Researcher: Burying a greasy patch ringed by acidic side chains means displacing water without stranding charges. That is the problem at this site on a VapC family toxin from a Pseudomonadota type II toxin-antitoxin system.

The target is: MILVDSNVLIDIIADDPAWADWSLEQVVAASQTQDIAYNDVVVAEIAPGMASLQAFQQEMERITVGYEVFTQQAAYFAGLAFRQYRAVRKGSDTPKLPLPDFLIGGHAQSLGAAILTRDARFYRSYFPTVPLITPE

The starting 72-residue minibinder is: MDLLERIKELMEELFEAIENGDDDPEPILEELFDLFREYRAYRKENGEPSDDEFTELLIEAYRARRKVRRRQ

Predicted structure:
Amino acid sequence: MILVDSNVLIDIIADDPAWADWSLEQVVAASQTQDIAYNDVVVAEIAPGMASLQAFQQEMERITVGYEVFTQQAAYFAGLAFRQYRAVRKGSDTPKLPLPDFLIGGHAQSLGAAILTRDARFYRSYFPTVPLITPE
Amino acid sequence: MDLLERIKELMEELFEAIENGDDDPEPILEELFDLFREYRAYRKENGEPSDDEFTELLIEAYRARRKVRRRQ
């Protein structure tokens, strides 16, 4: 099972000049050998750029990306990672809460899934047991 | 007609439309993506494994779509 980061899907949908080819090749290659899916958090992140939920679902169908529903277990793991994040940043500047990344990481951890992402730094720090598929 | 063969024919028509500019490539792209969906559904229902040729054509269709969007 592979969960896909919203940035990878946005690359494909918006035809990103730098990343569209890489992201598409990874998604299509992964779909040949295992289940690859987006979750509810990804839906929330892509919504500002999509005409409708149906339009997003049609794009995902074209590239064989399924849907994996977010769960209480995923939320709990996200909360534990967030606790770790707060402990490291205690007394620091204005908090930027990367809530979507925590939720996606918690979901992958709960499923025993890998994450397909362009930027592994956050997931390596807070979800070290989650396998990552990233650029070389 | 074989769906994969029809996909290949539309890919050729698409490339001609992009290069020549005589035909609007958008209707060709729409039909092409509909055929990709139909072919994938057919293979899923028949329990057939993934097809490398289908994968390569799908990637090429997305690259063609990018070219069309950038001309707009």

Modeller: Every structure and effect on binding here comes from computation, not experiment.

Researcher: How does the binder mutation R63Y, in helix 3, alter the interaction?

Modeller: The start has no reliable placement, so R63's partners are unknown. The predicted interaction is diminished. The variant is also unplaced, leaving no structural explanation.

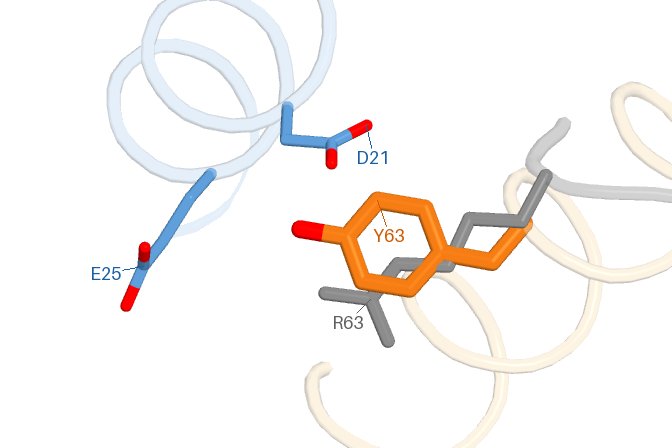
R63Y near target D21 and E25, with the old side chain gray, the new orange and target residues blue. These views use one predicted model apiece and draw its polar contacts as dashes; the text counts only contacts that most of the models share.

Researcher: Does R40Q, in helix 2, make the binder stick better?

Modeller: R40's partners are likewise unknown. No, predicted binding worsens. Losing positive charge might matter, but no dependable pose supports that.

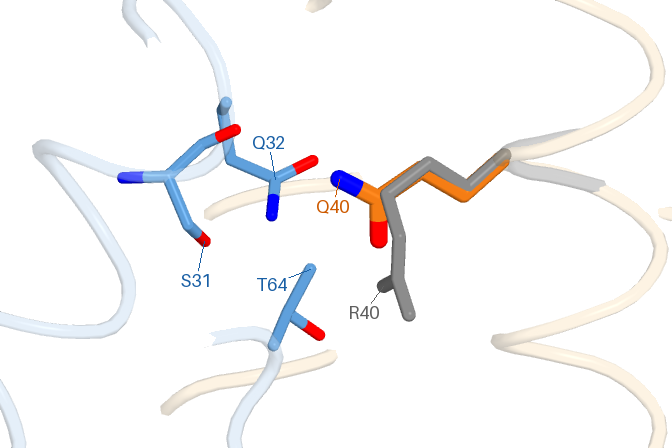
R40Q near target S31, Q32 and T64, with the old binder superimposed on the new pose.

Researcher: Is binding diminished with R63H?

Modeller: Yes, it is predicted to fall below the unplaced start. Docking stays uncertain, though two ring substitutions now suggest arginine's charge or reach matters.

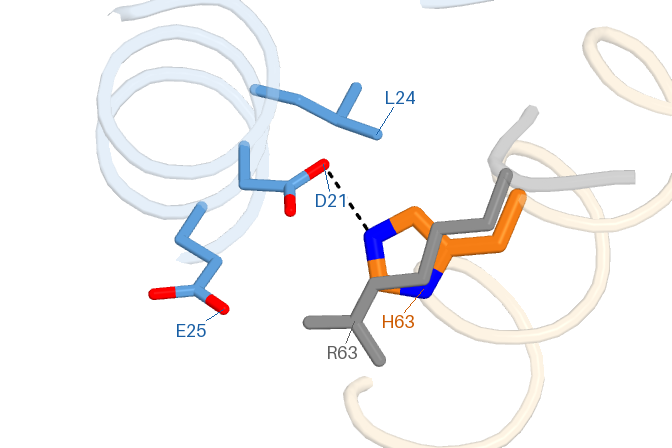
R63H near target D21, L24 and E25.

Researcher: What's the likely effect of I59V with R70P, both in helix 3?

Modeller: Neither original residue has assignable contacts. A gain is predicted, making this the running best. A pose emerges with V59 against target L24 and E25, and P70 without lasting contact. The smaller valine may fit better, but neither mutation is isolated.

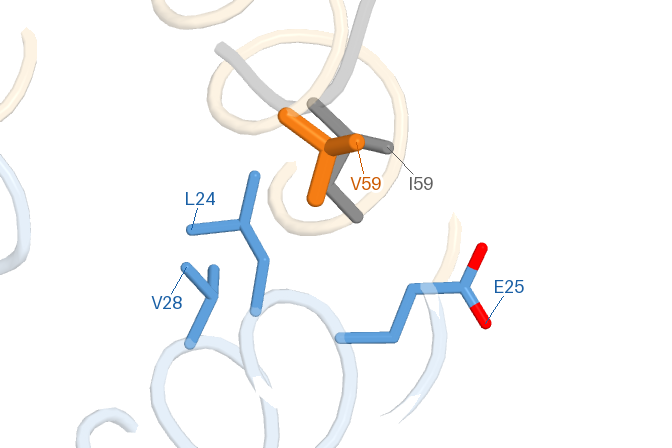
I59V near target L24, E25 and V28.

Researcher: Is L58M better, worse or a tie?

Modeller: L58, in helix 3, rests against target V28. Worse, by prediction. The pose becomes uncertain; perhaps flexible methionine holds this patch less well in this background.

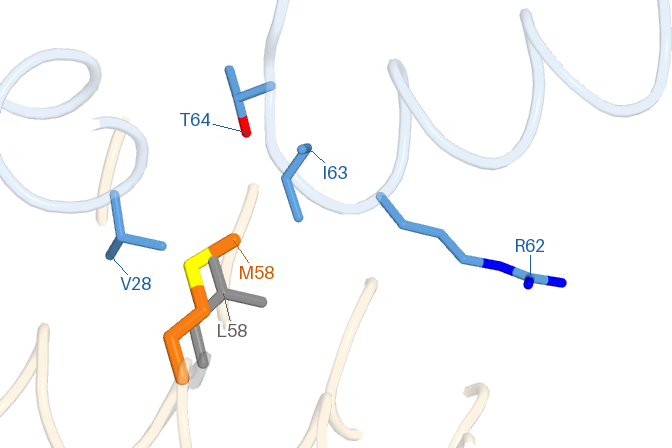
L58M near target V28, R62, I63 and T64.

Researcher: How do R43I and K44A, in helix 2, alter the interaction?

Modeller: R43 grazes target Q32, and K44 forms a salt bridge with target D35. The predicted interaction is greatly diminished. No reliable pose survives, possibly because neither replacement can make polar contacts.

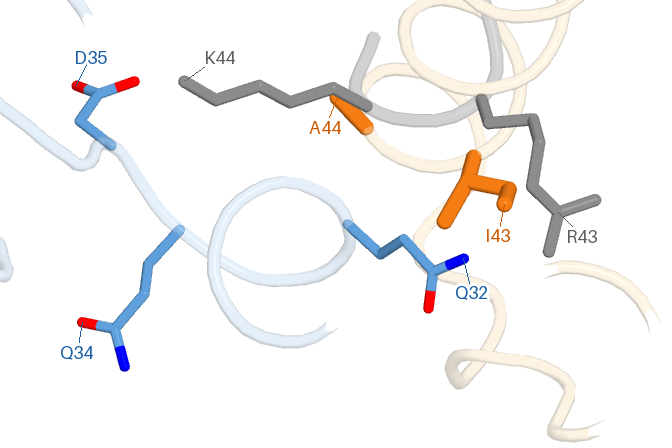
K44A and R43I near target Q32, Q34 and D35.

Researcher: Do E9A, D51P, F54Y and L58M together improve binding?

Modeller: E9, in helix 1, has no stable partner. In helix 3, D51's backbone hydrogen-bonds to target Q32, F54 touches target V28 and Q32, and L58 meets that valine. Yes, predicted binding improves, and all four carry forward.

Y54 keeps target Q32 and M58 keeps target V28, while A9 and P51 lack partners. Binder R37 and R40 gain salt bridges to target E61, and R40 trades a hydrogen bond to target S31 for one to T64. Binder K44 and T55 lose their bonds to target D35 and Q32, respectively. This rearrangement may explain why methionine is now tolerated.

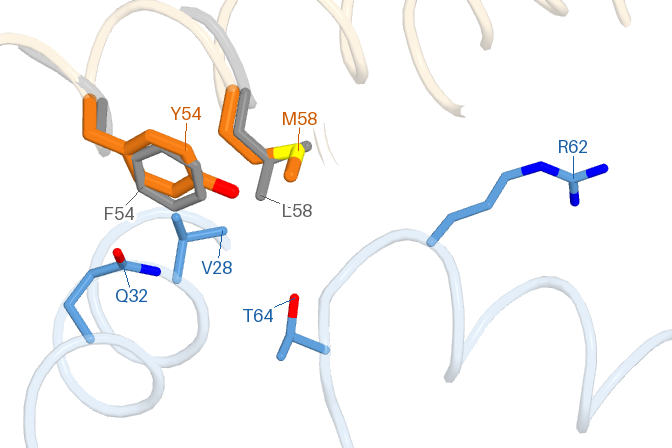
L58M and F54Y near target V28, Q32, R62 and T64.

Researcher: Is binding diminished with R40N?

Modeller: R40 pairs with target E61 and hydrogen-bonds to target T64. Yes, predicted binding drops sharply. The pose becomes unreliable, plausibly because short, neutral asparagine cannot replace the salt bridge.

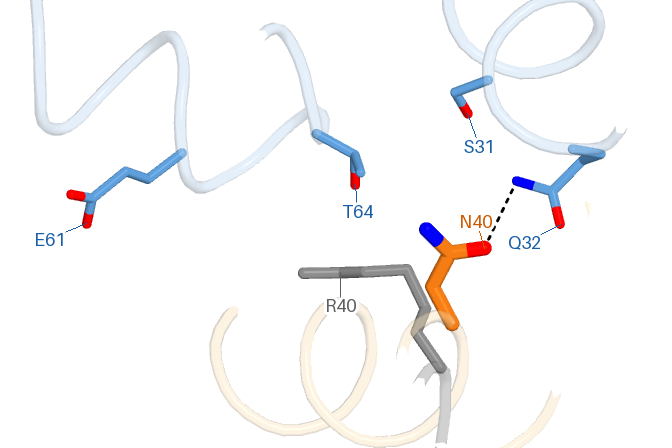
R40N near target S31, Q32, E61 and T64.

Researcher: What's the likely effect of P70A?

Modeller: P70 has no lasting target contact. A large gain is predicted, giving a new running best. A70 has no partner either, but removing proline probably steadies helix 3. Binder R40 gains a hydrogen bond to target E61's backbone, Y54 reaches target V28, and T55 meets target E25. Binder Y62 and R65 lose contacts with target E59 and R62, respectively.

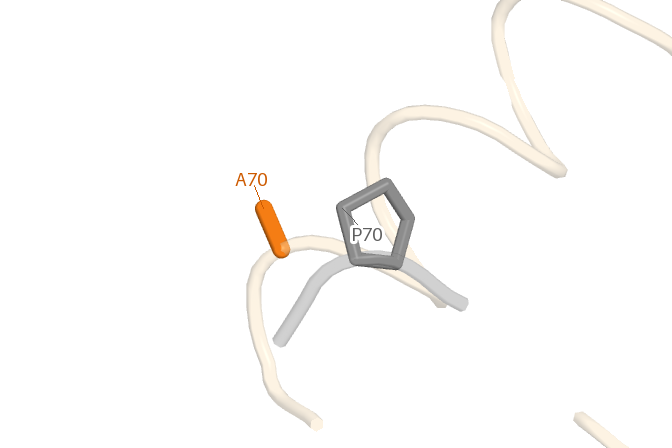
P70A, with the old binder superimposed on the new pose and no target residue near enough to draw.

Researcher: Better, worse or a tie for R43K, Y62I and R66Q?

Modeller: R43 hydrogen-bonds to target Q32. In helix 3, Y62 covers target I12, L24 and I63, while R66 touches target D15 and pairs with target D21. Far worse, by prediction. Placement becomes uncertain. Lost aromatic bulk and lost charge are both plausible causes.

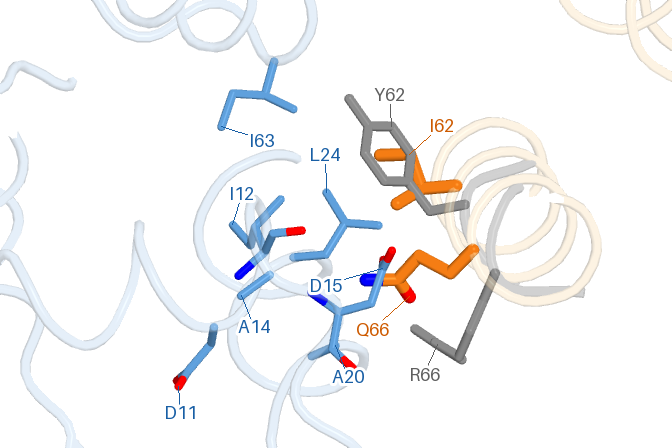
Y62I and R66Q overlaid on the earlier pose, near target I12, D15, L24 and I63.

Researcher: How do R37K, T55F, M58L and R66H alter the interaction?

Modeller: R37, in helix 2, pairs with target E61. T55 nestles among target E25, V28 and A29, M58 touches target V28, and R66 bridges to target D21. The modelled interaction is greatly diminished. No clear pose remains; phenylalanine may crowd threonine's niche, and histidine may forfeit the salt bridge, but the effects are inseparable.

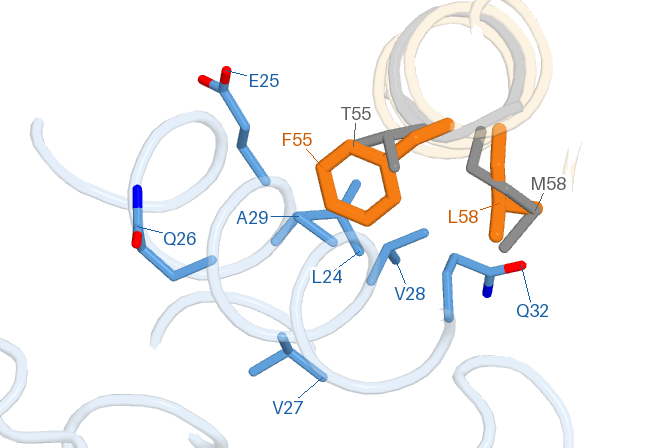
T55F and M58L overlaid on the earlier pose, near target E25, V28, A29 and Q32.

Researcher: Does R40N improve binding in the present running best?

Modeller: R40 now pairs with target E61 and hydrogen-bonds to target T64 and the backbone of target E61 and R62. No, predicted binding worsens. N40 retains only the T64 bond, and binder T55 loses target A29. The pose survives, perhaps because A70 steadies the binder.

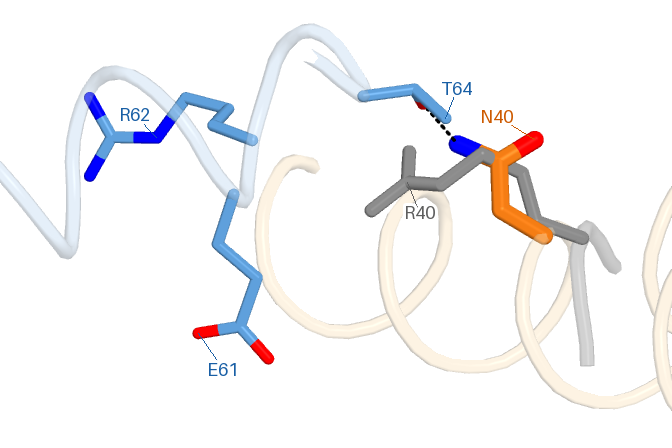
R40N near target E61, R62 and T64.

Researcher: Is binding diminished with I7V, R43I and E56K, one in each helix?

Modeller: Only R43 engages the target, hydrogen-bonding to its Q32. Yes, predicted binding is diminished. None of the replacements makes lasting contact, so that lost bond is a plausible, unisolated cause.

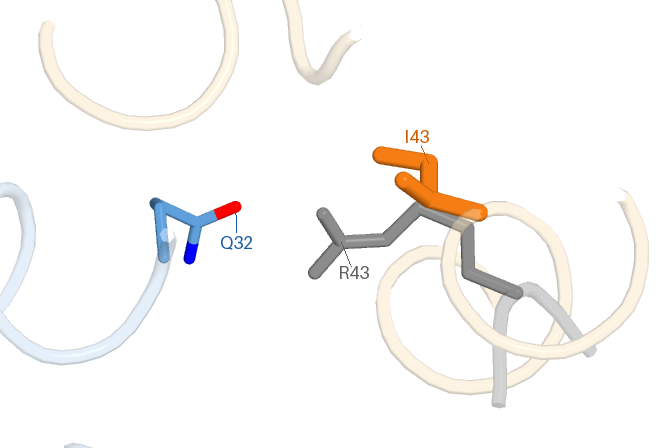
R43I near target Q32.

Researcher: What's the likely effect of A64L?

Modeller: A64, in helix 3, has no persistent target partner. A gain is predicted, and the mutation is kept. L64 has none either, so contacts don't explain it; leucine might improve the binder's internal packing.

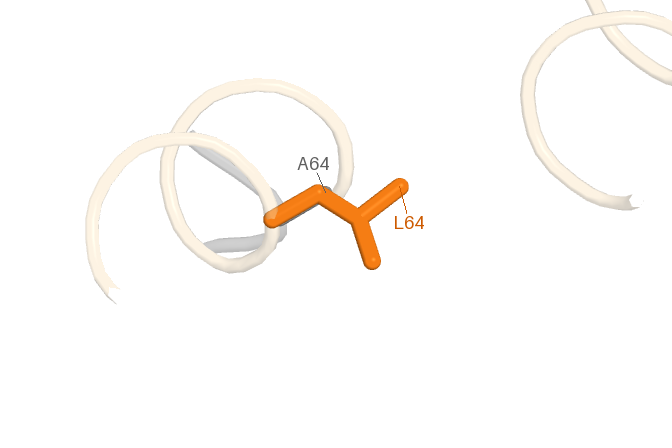
A64L, with no target residue near enough to draw.

Researcher: Better, worse or a tie for T55S, R63A and R69Y?

Modeller: T55 touches target E25, V28 and A29. R63 pairs with target D21, and R69, late in helix 3, binds target D15 and I13's backbone. Far worse, by prediction.

S55 keeps its neighbours, hydrogen-bonding to target E25, but A63 and Y69 disengage. Binder V59 gains target D21, while Y62 loses target I12 and R65 loses its bonds to target I12 and D15. Removing two positive charges probably loosens this end of the helix.

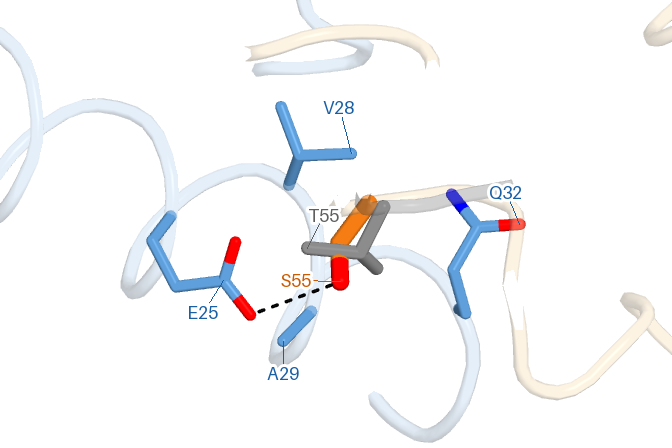
T55S near target E25, V28, A29 and Q32.

Researcher: How do D2T, P49G and P51N alter the interaction?

Modeller: D2 and P49 lie in loops and P51 in helix 3, all without stable target contacts. The predicted interaction is enhanced, and all three are kept. T2 and G49 stay unengaged, N51 takes over from binder S50 against target Q32, and R63 settles against target D21. Removing the prolines may let the helix seat better.

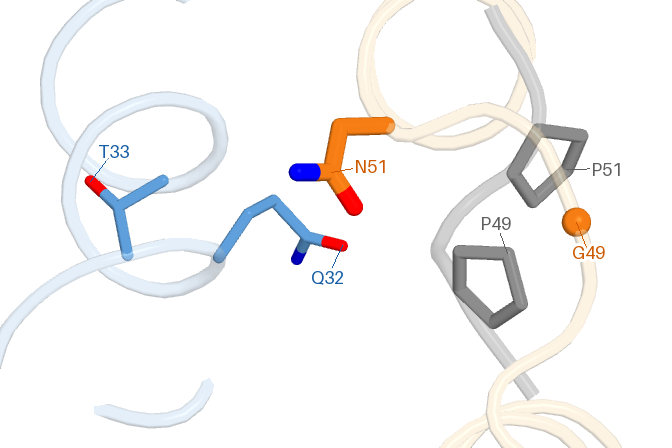
P51N and P49G near target Q32 and T33, with the old binder superimposed on the new pose.

Researcher: Does R40N with K67A make the binder stick better?

Modeller: R40 holds target E61's side chain and the backbone of target E61 and R62; K67, in helix 3, has no regular partner. No, predicted binding stays roughly level, and the running best stands. N40 hydrogen-bonds to target T64, A67 is unengaged, and binder R37 loses target E61. Contacts don't explain the tie; K67A or mutations from earlier rounds may compensate.

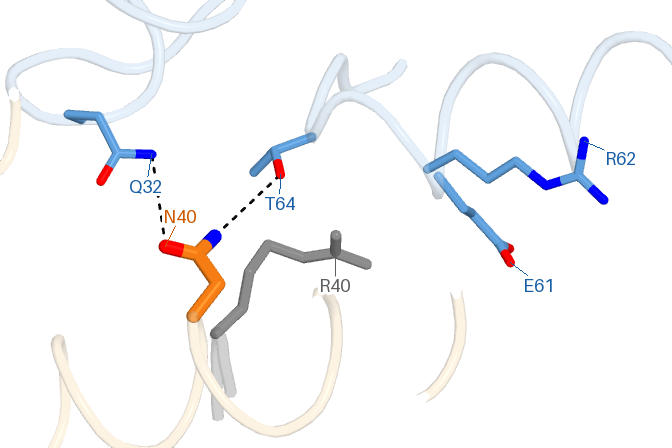
R40N near target Q32, E61, R62 and T64.

Researcher: Which design is best overall?

Modeller: The one from the D2T, P49G and P51N round, which also carries E9A, F54Y, L58M, I59V, A64L and R70A. It has a confidently modelled interface and is predicted to bind far better than the start: MTLLERIKALMEELFEAIENGDDDPEPILEELFDLFREYRAYRKENGEGSNDEYTELMVEAYRLRRKVRARQ

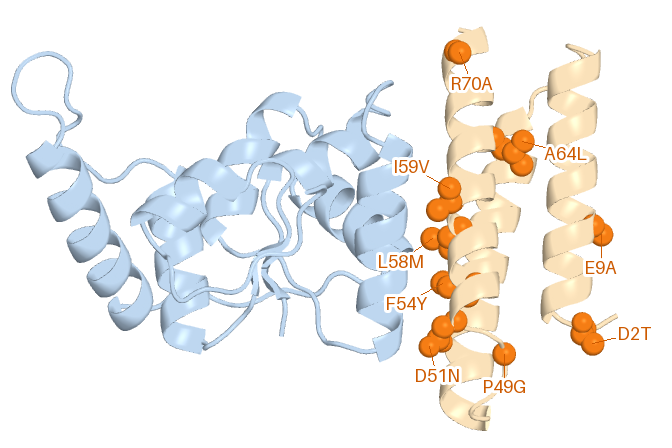
The final complex, with the target pale blue, the binder pale orange and side chains differing from the start as orange spheres.

Researcher: What does this target want from a binder?

Modeller: The predictions favor a helix laying bulky Y54, M58 and Y62 and compact T55 and V59 across target I12, L24, V28, A29 and I63. Arginines at binder positions 63, 65, 66 and 69 complement target D15, D21 and E59. From helix 2, R37 and R40 pair with target E61, E30 and F33 engage target R62, and R43 hydrogen-bonds to target Q32, which N51 also touches.

They disfavor proline at binder position 70 and, generally, removing interface arginines, although the cost at 40 depends on the background. Evidence from combined mutations also cautions against enlarging position 55 or losing the aromatic ring at 62.